Engineer: The site on this DinB family protein sets exposed aromatic rings among charged loops, so a binder has to cover greasy surface while accommodating the charges around it.

The target sequence is: MPPTSTLLEEALDSWTDARRGVIAELQRVPPNRIDFRPEPGARSVSEIAQHIVDTAAMWAGELTNPRGDFTRKGFPGFIRQYGTPATERPTTRAGLVRLLRTSHAAGAKTIRRAGEVGMLQKIRRFDGEEWTRLTWMHHGIAHEEYHRAQLALYVRLLGRTPALTQLIEKMSGSGS

The starting minibinder, 71 residues long, is: GKLEEILSILKKNSSDPAYLTIYKFAKAVQDDPTKKDLKKIRGMAFMAMRENGTTPEMEKVWELASELLAQ

Analyst: Every structure and binding effect here is predicted, and none is measured. The starting design, our initial lead, meets the target through helices 3 and 4 and the loop between them.

Engineer: In binder helix 3, Arg42 touches target Thr71, and Phe46 lies against target Gly74, Phe75, Phe78 and Phe126. Would you keep a variant with R42T and F46Y or drop it?

Analyst: Drop it; predicted binding suffers badly. No reliable bound arrangement emerges, so there are no new contacts to read. Tyrosine's hydroxyl may be unwelcome among those rings, but either replacement could be responsible.

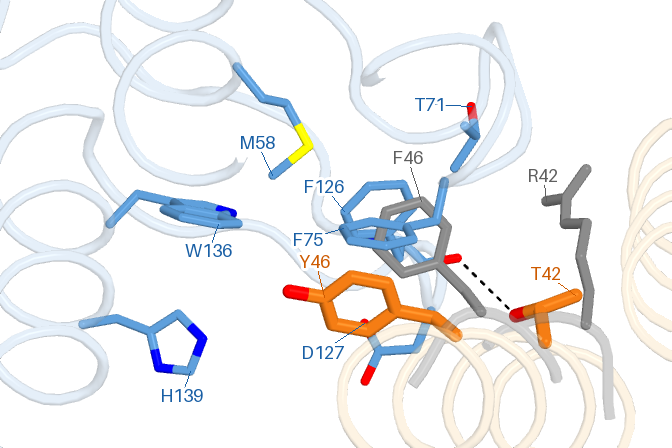
R42T and F46Y near target Thr71, Phe75 and Phe126, with old side chains gray, new ones orange and target residues blue. Only one of the repeated predictions is pictured each time, with dashes for its possible hydrogen bonds; the text goes by what most predictions agree on, which may be fewer bonds.

Engineer: Binder Met49, also in helix 3, rests on target Phe75 and Pro76. Explain what M49Q does.

Analyst: It enhances predicted binding, and this variant becomes the current lead. Gln49 touches the same residues, so the contacts don't explain the gain. Perhaps an amide tip suits a partly exposed position better.

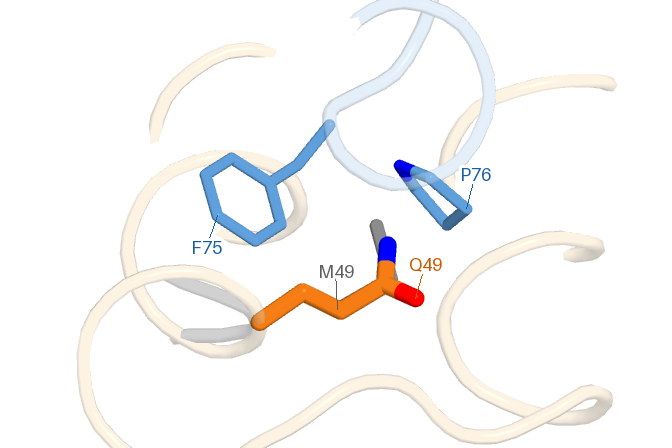
M49Q beside target Phe75 and Pro76.

Engineer: Lys39 in binder helix 3 only grazes target Asp127. Does K39D strengthen the binder's hold?

Analyst: Yes, it greatly strengthens modelled binding and joins M49Q in the current lead. Asp39 settles against target Asp127 and Gly128. An acid beside an acid seems odd, but target Arg124 is nearby and may favor a negative neighbor over a positive one.

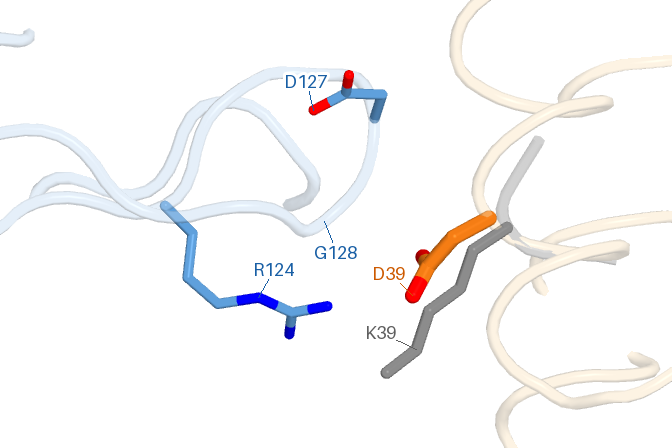
K39D with target Arg124, Asp127 and Gly128.

Engineer: Lys12 in binder helix 1 has no lasting contact with the target. Does K12E give better affinity than the current lead has?

Analyst: No, predicted affinity is about equal, so Lys12 stays. Glu12 also makes no stable contact, and the charge reversal is probably too remote to matter.

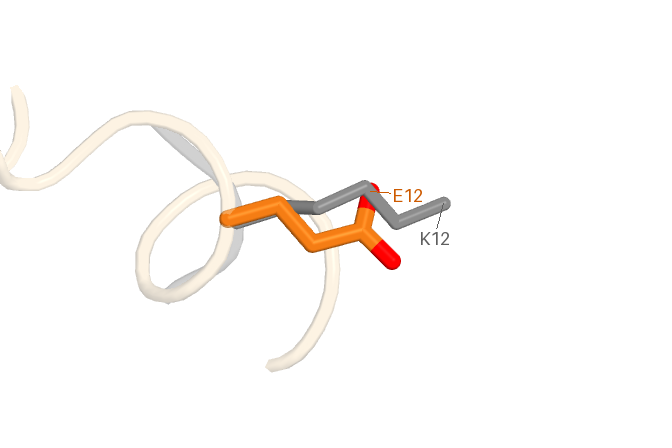
K12E, with no target residue close enough to draw.

Engineer: Gln71, at the binder's C terminus, also lacks a regular target partner. Would you keep Q71E or drop it?

Analyst: Either way; computed binding hardly shifts, and the current lead retains Gln71. The glutamate finds no partner either, which likely explains the indifference.

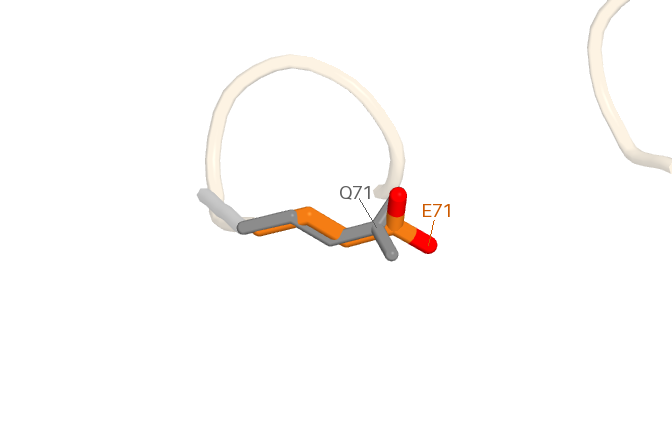
Q71E, with no target residue near enough to show.

Engineer: Binder Phe46 nestles among target Gly74, Phe75, Phe78 and Phe126. Explain what F46I does on its own.

Analyst: It severely impairs predicted binding, so Phe46 stays. Ile46 reaches target Phe75 and Phe126 but loses Gly74 and Phe78. Elsewhere, binder Arg42 trades its packing against target Thr71 for a hydrogen bond to that residue's backbone, and binder Arg50 gains contact with target His143. Those adjustments apparently cannot make up for losing a broad ring within an aromatic cluster.

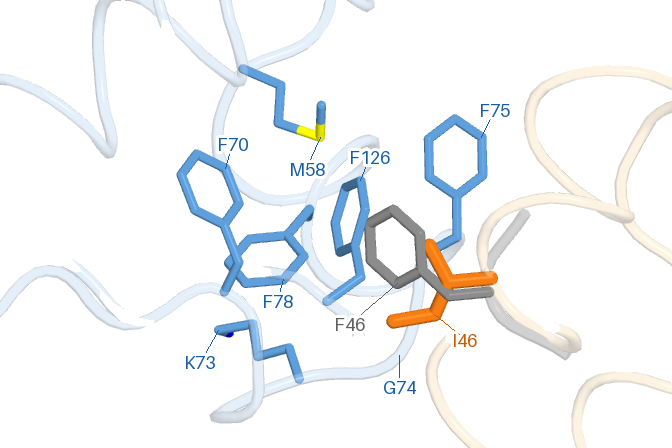
F46I among target Gly74, Phe75, Phe78 and Phe126.

Engineer: Binder Arg42 touches target Thr71 and sits near target Arg124, another positive charge. Binder Gln49 meets target Phe75 and Pro76. Do R42A and Q49I together strengthen the hold?

Analyst: No, modelled binding gets much weaker, and neither is kept. The binder sits differently, with Ala42 making no stable contact and Ile49 against target Pro66 and Arg67. Any relief of charge repulsion seems outweighed by losing the original fit, though the two replacements cannot be judged separately.

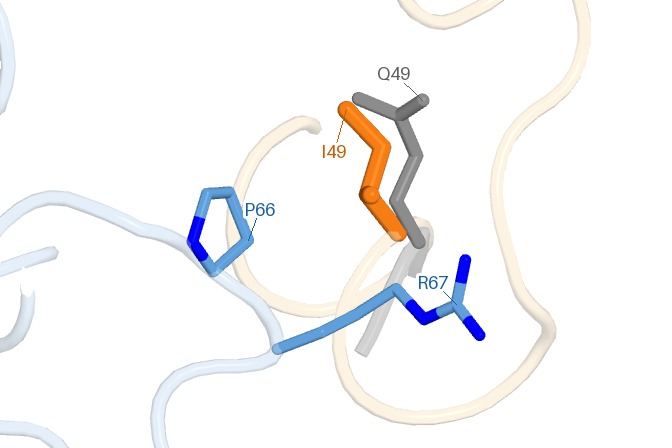
Q49I near target Pro66 and Arg67, with the old binder laid onto the new pose.

Engineer: Arg50 in binder helix 3 lies against target Phe75, hydrogen-bonds to target His139, and makes a backbone hydrogen bond to target Arg43. Thr54, in the following loop, touches target Phe75 and Pro76. Do R50M and T54I give better affinity?

Analyst: Yes, predicted affinity is better, and both enter the current lead. Met50 gives up the His139 bond, keeps the other interactions and adds target Thr55. Ile54 still covers Phe75 and Pro76. Nonpolar side chains plausibly suit this greasy patch, but the credit belongs to the pair.

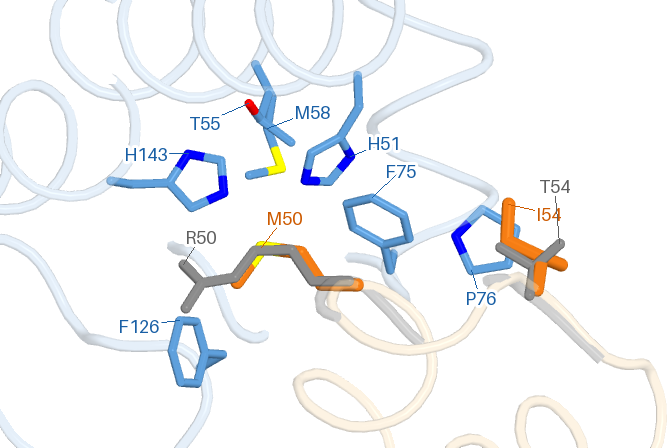
R50M and T54I with target Thr55, Phe75 and Pro76.

Engineer: Glu59 in binder helix 4 leans on target Pro76. Would you keep E59W or drop it?

Analyst: Drop it; computed binding suffers heavily. Trp59 still touches Pro76, so contacts alone offer no explanation. The ring may be too bulky, or the lost negative charge may have complemented nearby target Arg80.

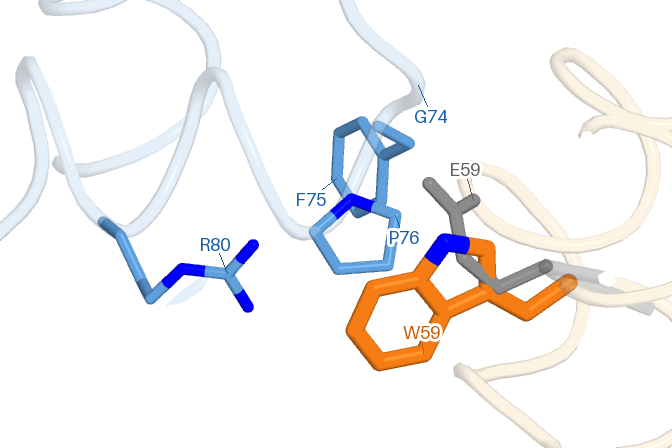
E59W near target Pro76 and Arg80.

Engineer: Along that helix from Glu59 and its contact with target Pro76, binder Trp62 lies over target Lys73 and Gly74. Explain what E59Q with W62R does.

Analyst: The pair sharply impairs predicted binding and is set aside. Gln59 only brushes Pro76, while Arg62 touches Gly74 and hydrogen-bonds to the backbone of target Thr71 and Lys73. The new bonds may not repay the lost packing, and both replacements make the binder more positive beside a basic target loop. Their individual shares are unknown.

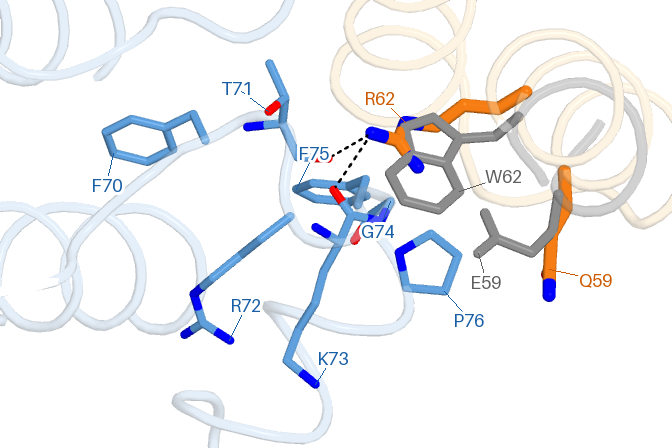
E59Q and W62R along target Thr71, Lys73, Gly74 and Pro76.

Engineer: Binder Met50 contacts target Thr55 and Phe75, with its backbone bonded to target Arg43. Does M50L strengthen the hold?

Analyst: No, modelled binding stays roughly where it is, and Met50 remains. Leu50 preserves the backbone bond and the Phe75 contact, exchanging Thr55 for target His143. Either nonpolar side chain seems to fill the space adequately.

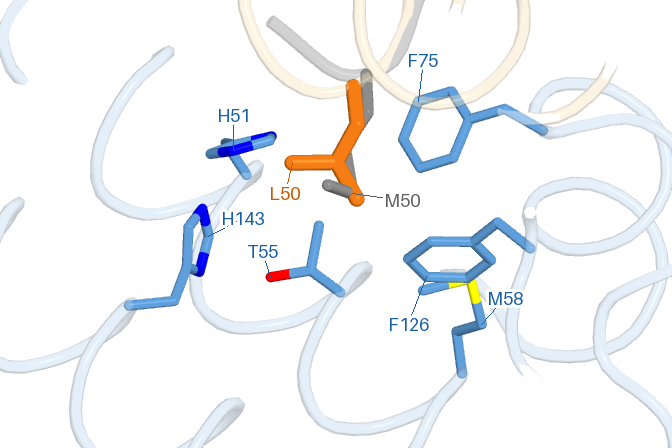
M50L with target Thr55, Phe75 and His143.

Engineer: Take binder Glu59 again, against target Pro76. Does E59D give better affinity than the current lead has?

Analyst: No, expected affinity is about equal, so Glu59 stays. Asp59 maintains the Pro76 contact. Since the shorter acid serves where tryptophan does not, negative charge or modest size probably matters more than exact length.

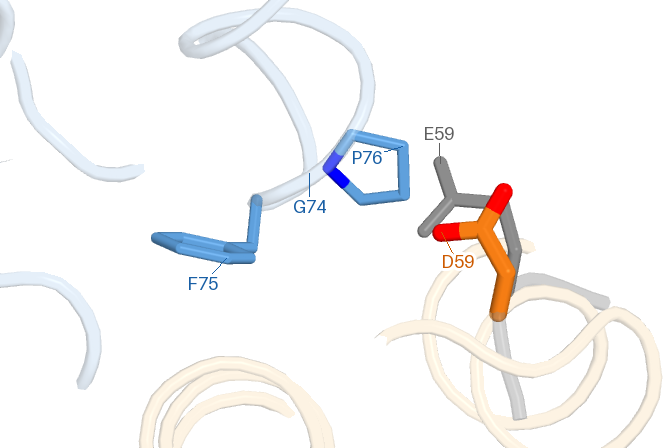
E59D beside target Gly74, Phe75 and Pro76.

Engineer: Binder Trp62 covers target Lys73 and Gly74. Would you keep the W62V variant or drop it?

Analyst: Drop it; predicted binding suffers greatly. Val62 loses Lys73 and scarcely reaches Gly74. Glycine leaves the target backbone open to a flat ring, and a short, branched side chain probably cannot cover that surface.

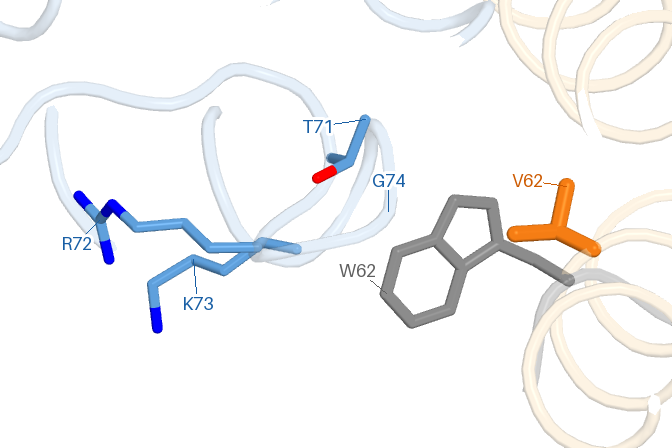
W62V near target Lys73 and Gly74.

Engineer: Binder Asp39 sits against target Asp127 and Gly128. Explain what D39R does.

Analyst: It impairs computed binding, so Asp39 stays. Arg39 only skims those residues, and although binder Arg42 is no longer close to target Arg124, that relief appears insufficient. With both lysine and arginine trailing aspartate, this position seems to prefer a short acid to a long base.

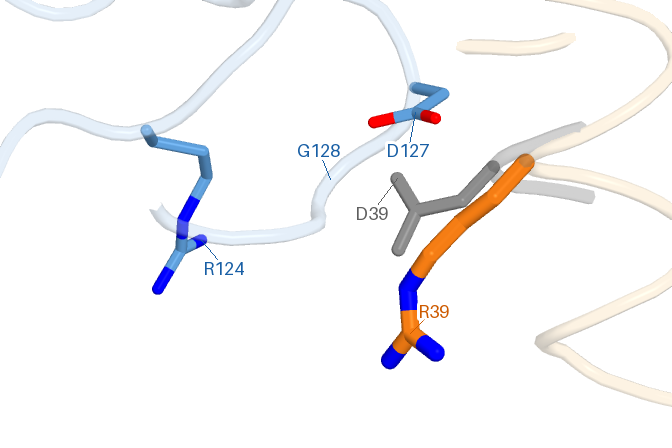
D39R with target Arg124, Asp127 and Gly128.

Engineer: Back to binder Trp62, over target Lys73 and Gly74. Does W62E strengthen the hold?

Analyst: No, predicted binding gets weaker, and Trp62 remains. Glu62 loses Lys73 but touches Gly74 and hydrogen-bonds to the backbone of target Phe75. That bond, or a charge suited to the basic loop, may explain why it costs less than valine while still falling short of the ring.

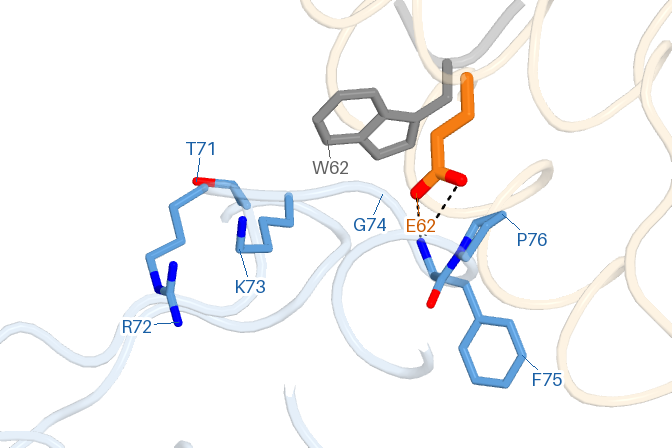
W62E along target Lys73, Gly74 and Phe75.

Engineer: Glu51 in binder helix 3 makes a backbone hydrogen bond to target Arg43. Does E51D give better affinity?

Analyst: No, modelled affinity is about equal, and the current lead keeps Glu51. Asp51 makes the same bond. Shortening the side chain probably matters little because the charge is conserved and the bond uses the main chain.

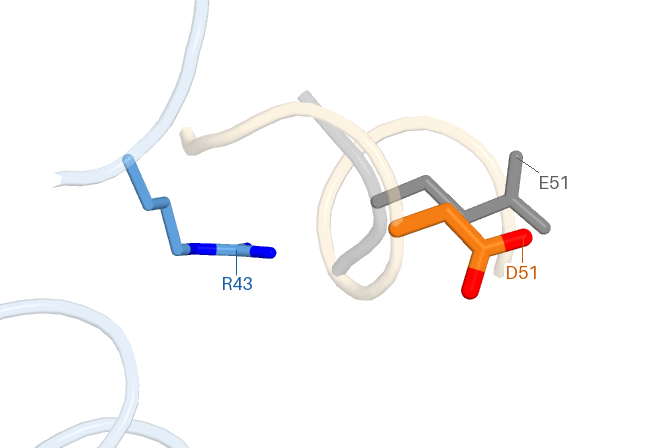
E51D beside target Arg43.

Engineer: Gly43 in binder helix 3 lightly touches target Phe126 and Asp127, while binder Phe46 meets target Gly74, Phe75, Phe78 and Phe126. Would you keep G43H with F46M or drop it?

Analyst: Drop it; predicted binding suffers severely. His43 rests more fully against Phe126 and Asp127, and Met46 retains the ring's partners. However, binder Met47 loses its contact with target Phe126, and binder Glu51 loses its bond to target Arg43. Histidine may wedge the helix away, or methionine may fit less well than a ring; this variant cannot distinguish them.

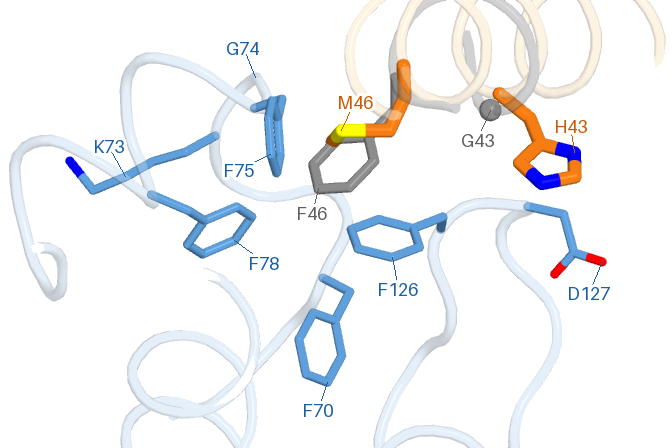
G43H and F46M among target Phe75, Phe78, Phe126 and Asp127.

Engineer: Which design comes out best overall?

Analyst: The one carrying K39D, M49Q, R50M and T54I. It is predicted to bind far better than the starting design, and its interface is modelled with confidence.

Its sequence is: GKLEEILSILKKNSSDPAYLTIYKFAKAVQDDPTKKDLDKIRGMAFMAQMENGITPEMEKVWELASELLAQ

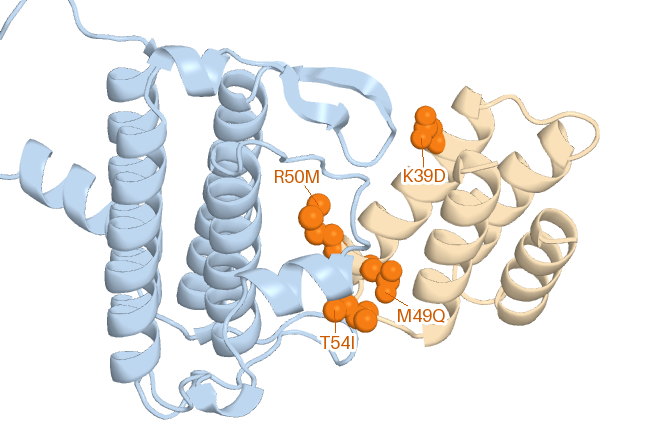
The whole final complex, with the target pale blue, the binder pale orange and side chains that differ from the start as orange spheres.

Engineer: What does this target want from a binder?

Analyst: The predictions favor two aromatic anchors on the binder: Phe46 among target Phe75, Phe78 and Phe126, and Trp62 across target Lys73 and Gly74. Around them, they favor a short acid at binder position 39, glutamine over methionine at 49, and a nonpolar pair at 50 and 54, with methionine or leucine serving at 50. Either acid suits 51 and 59, while glutamate at the noncontacting positions 12 and 71 gains nothing.

They argue against shrinking either anchor, putting a long basic residue at 39, or placing tryptophan at 59. Binder Arg42 and Gly43 are prudently retained, though the evidence comes only from paired replacements. At this site, the predictions favor preserving broad aromatic packing over trading it for new hydrogen bonds.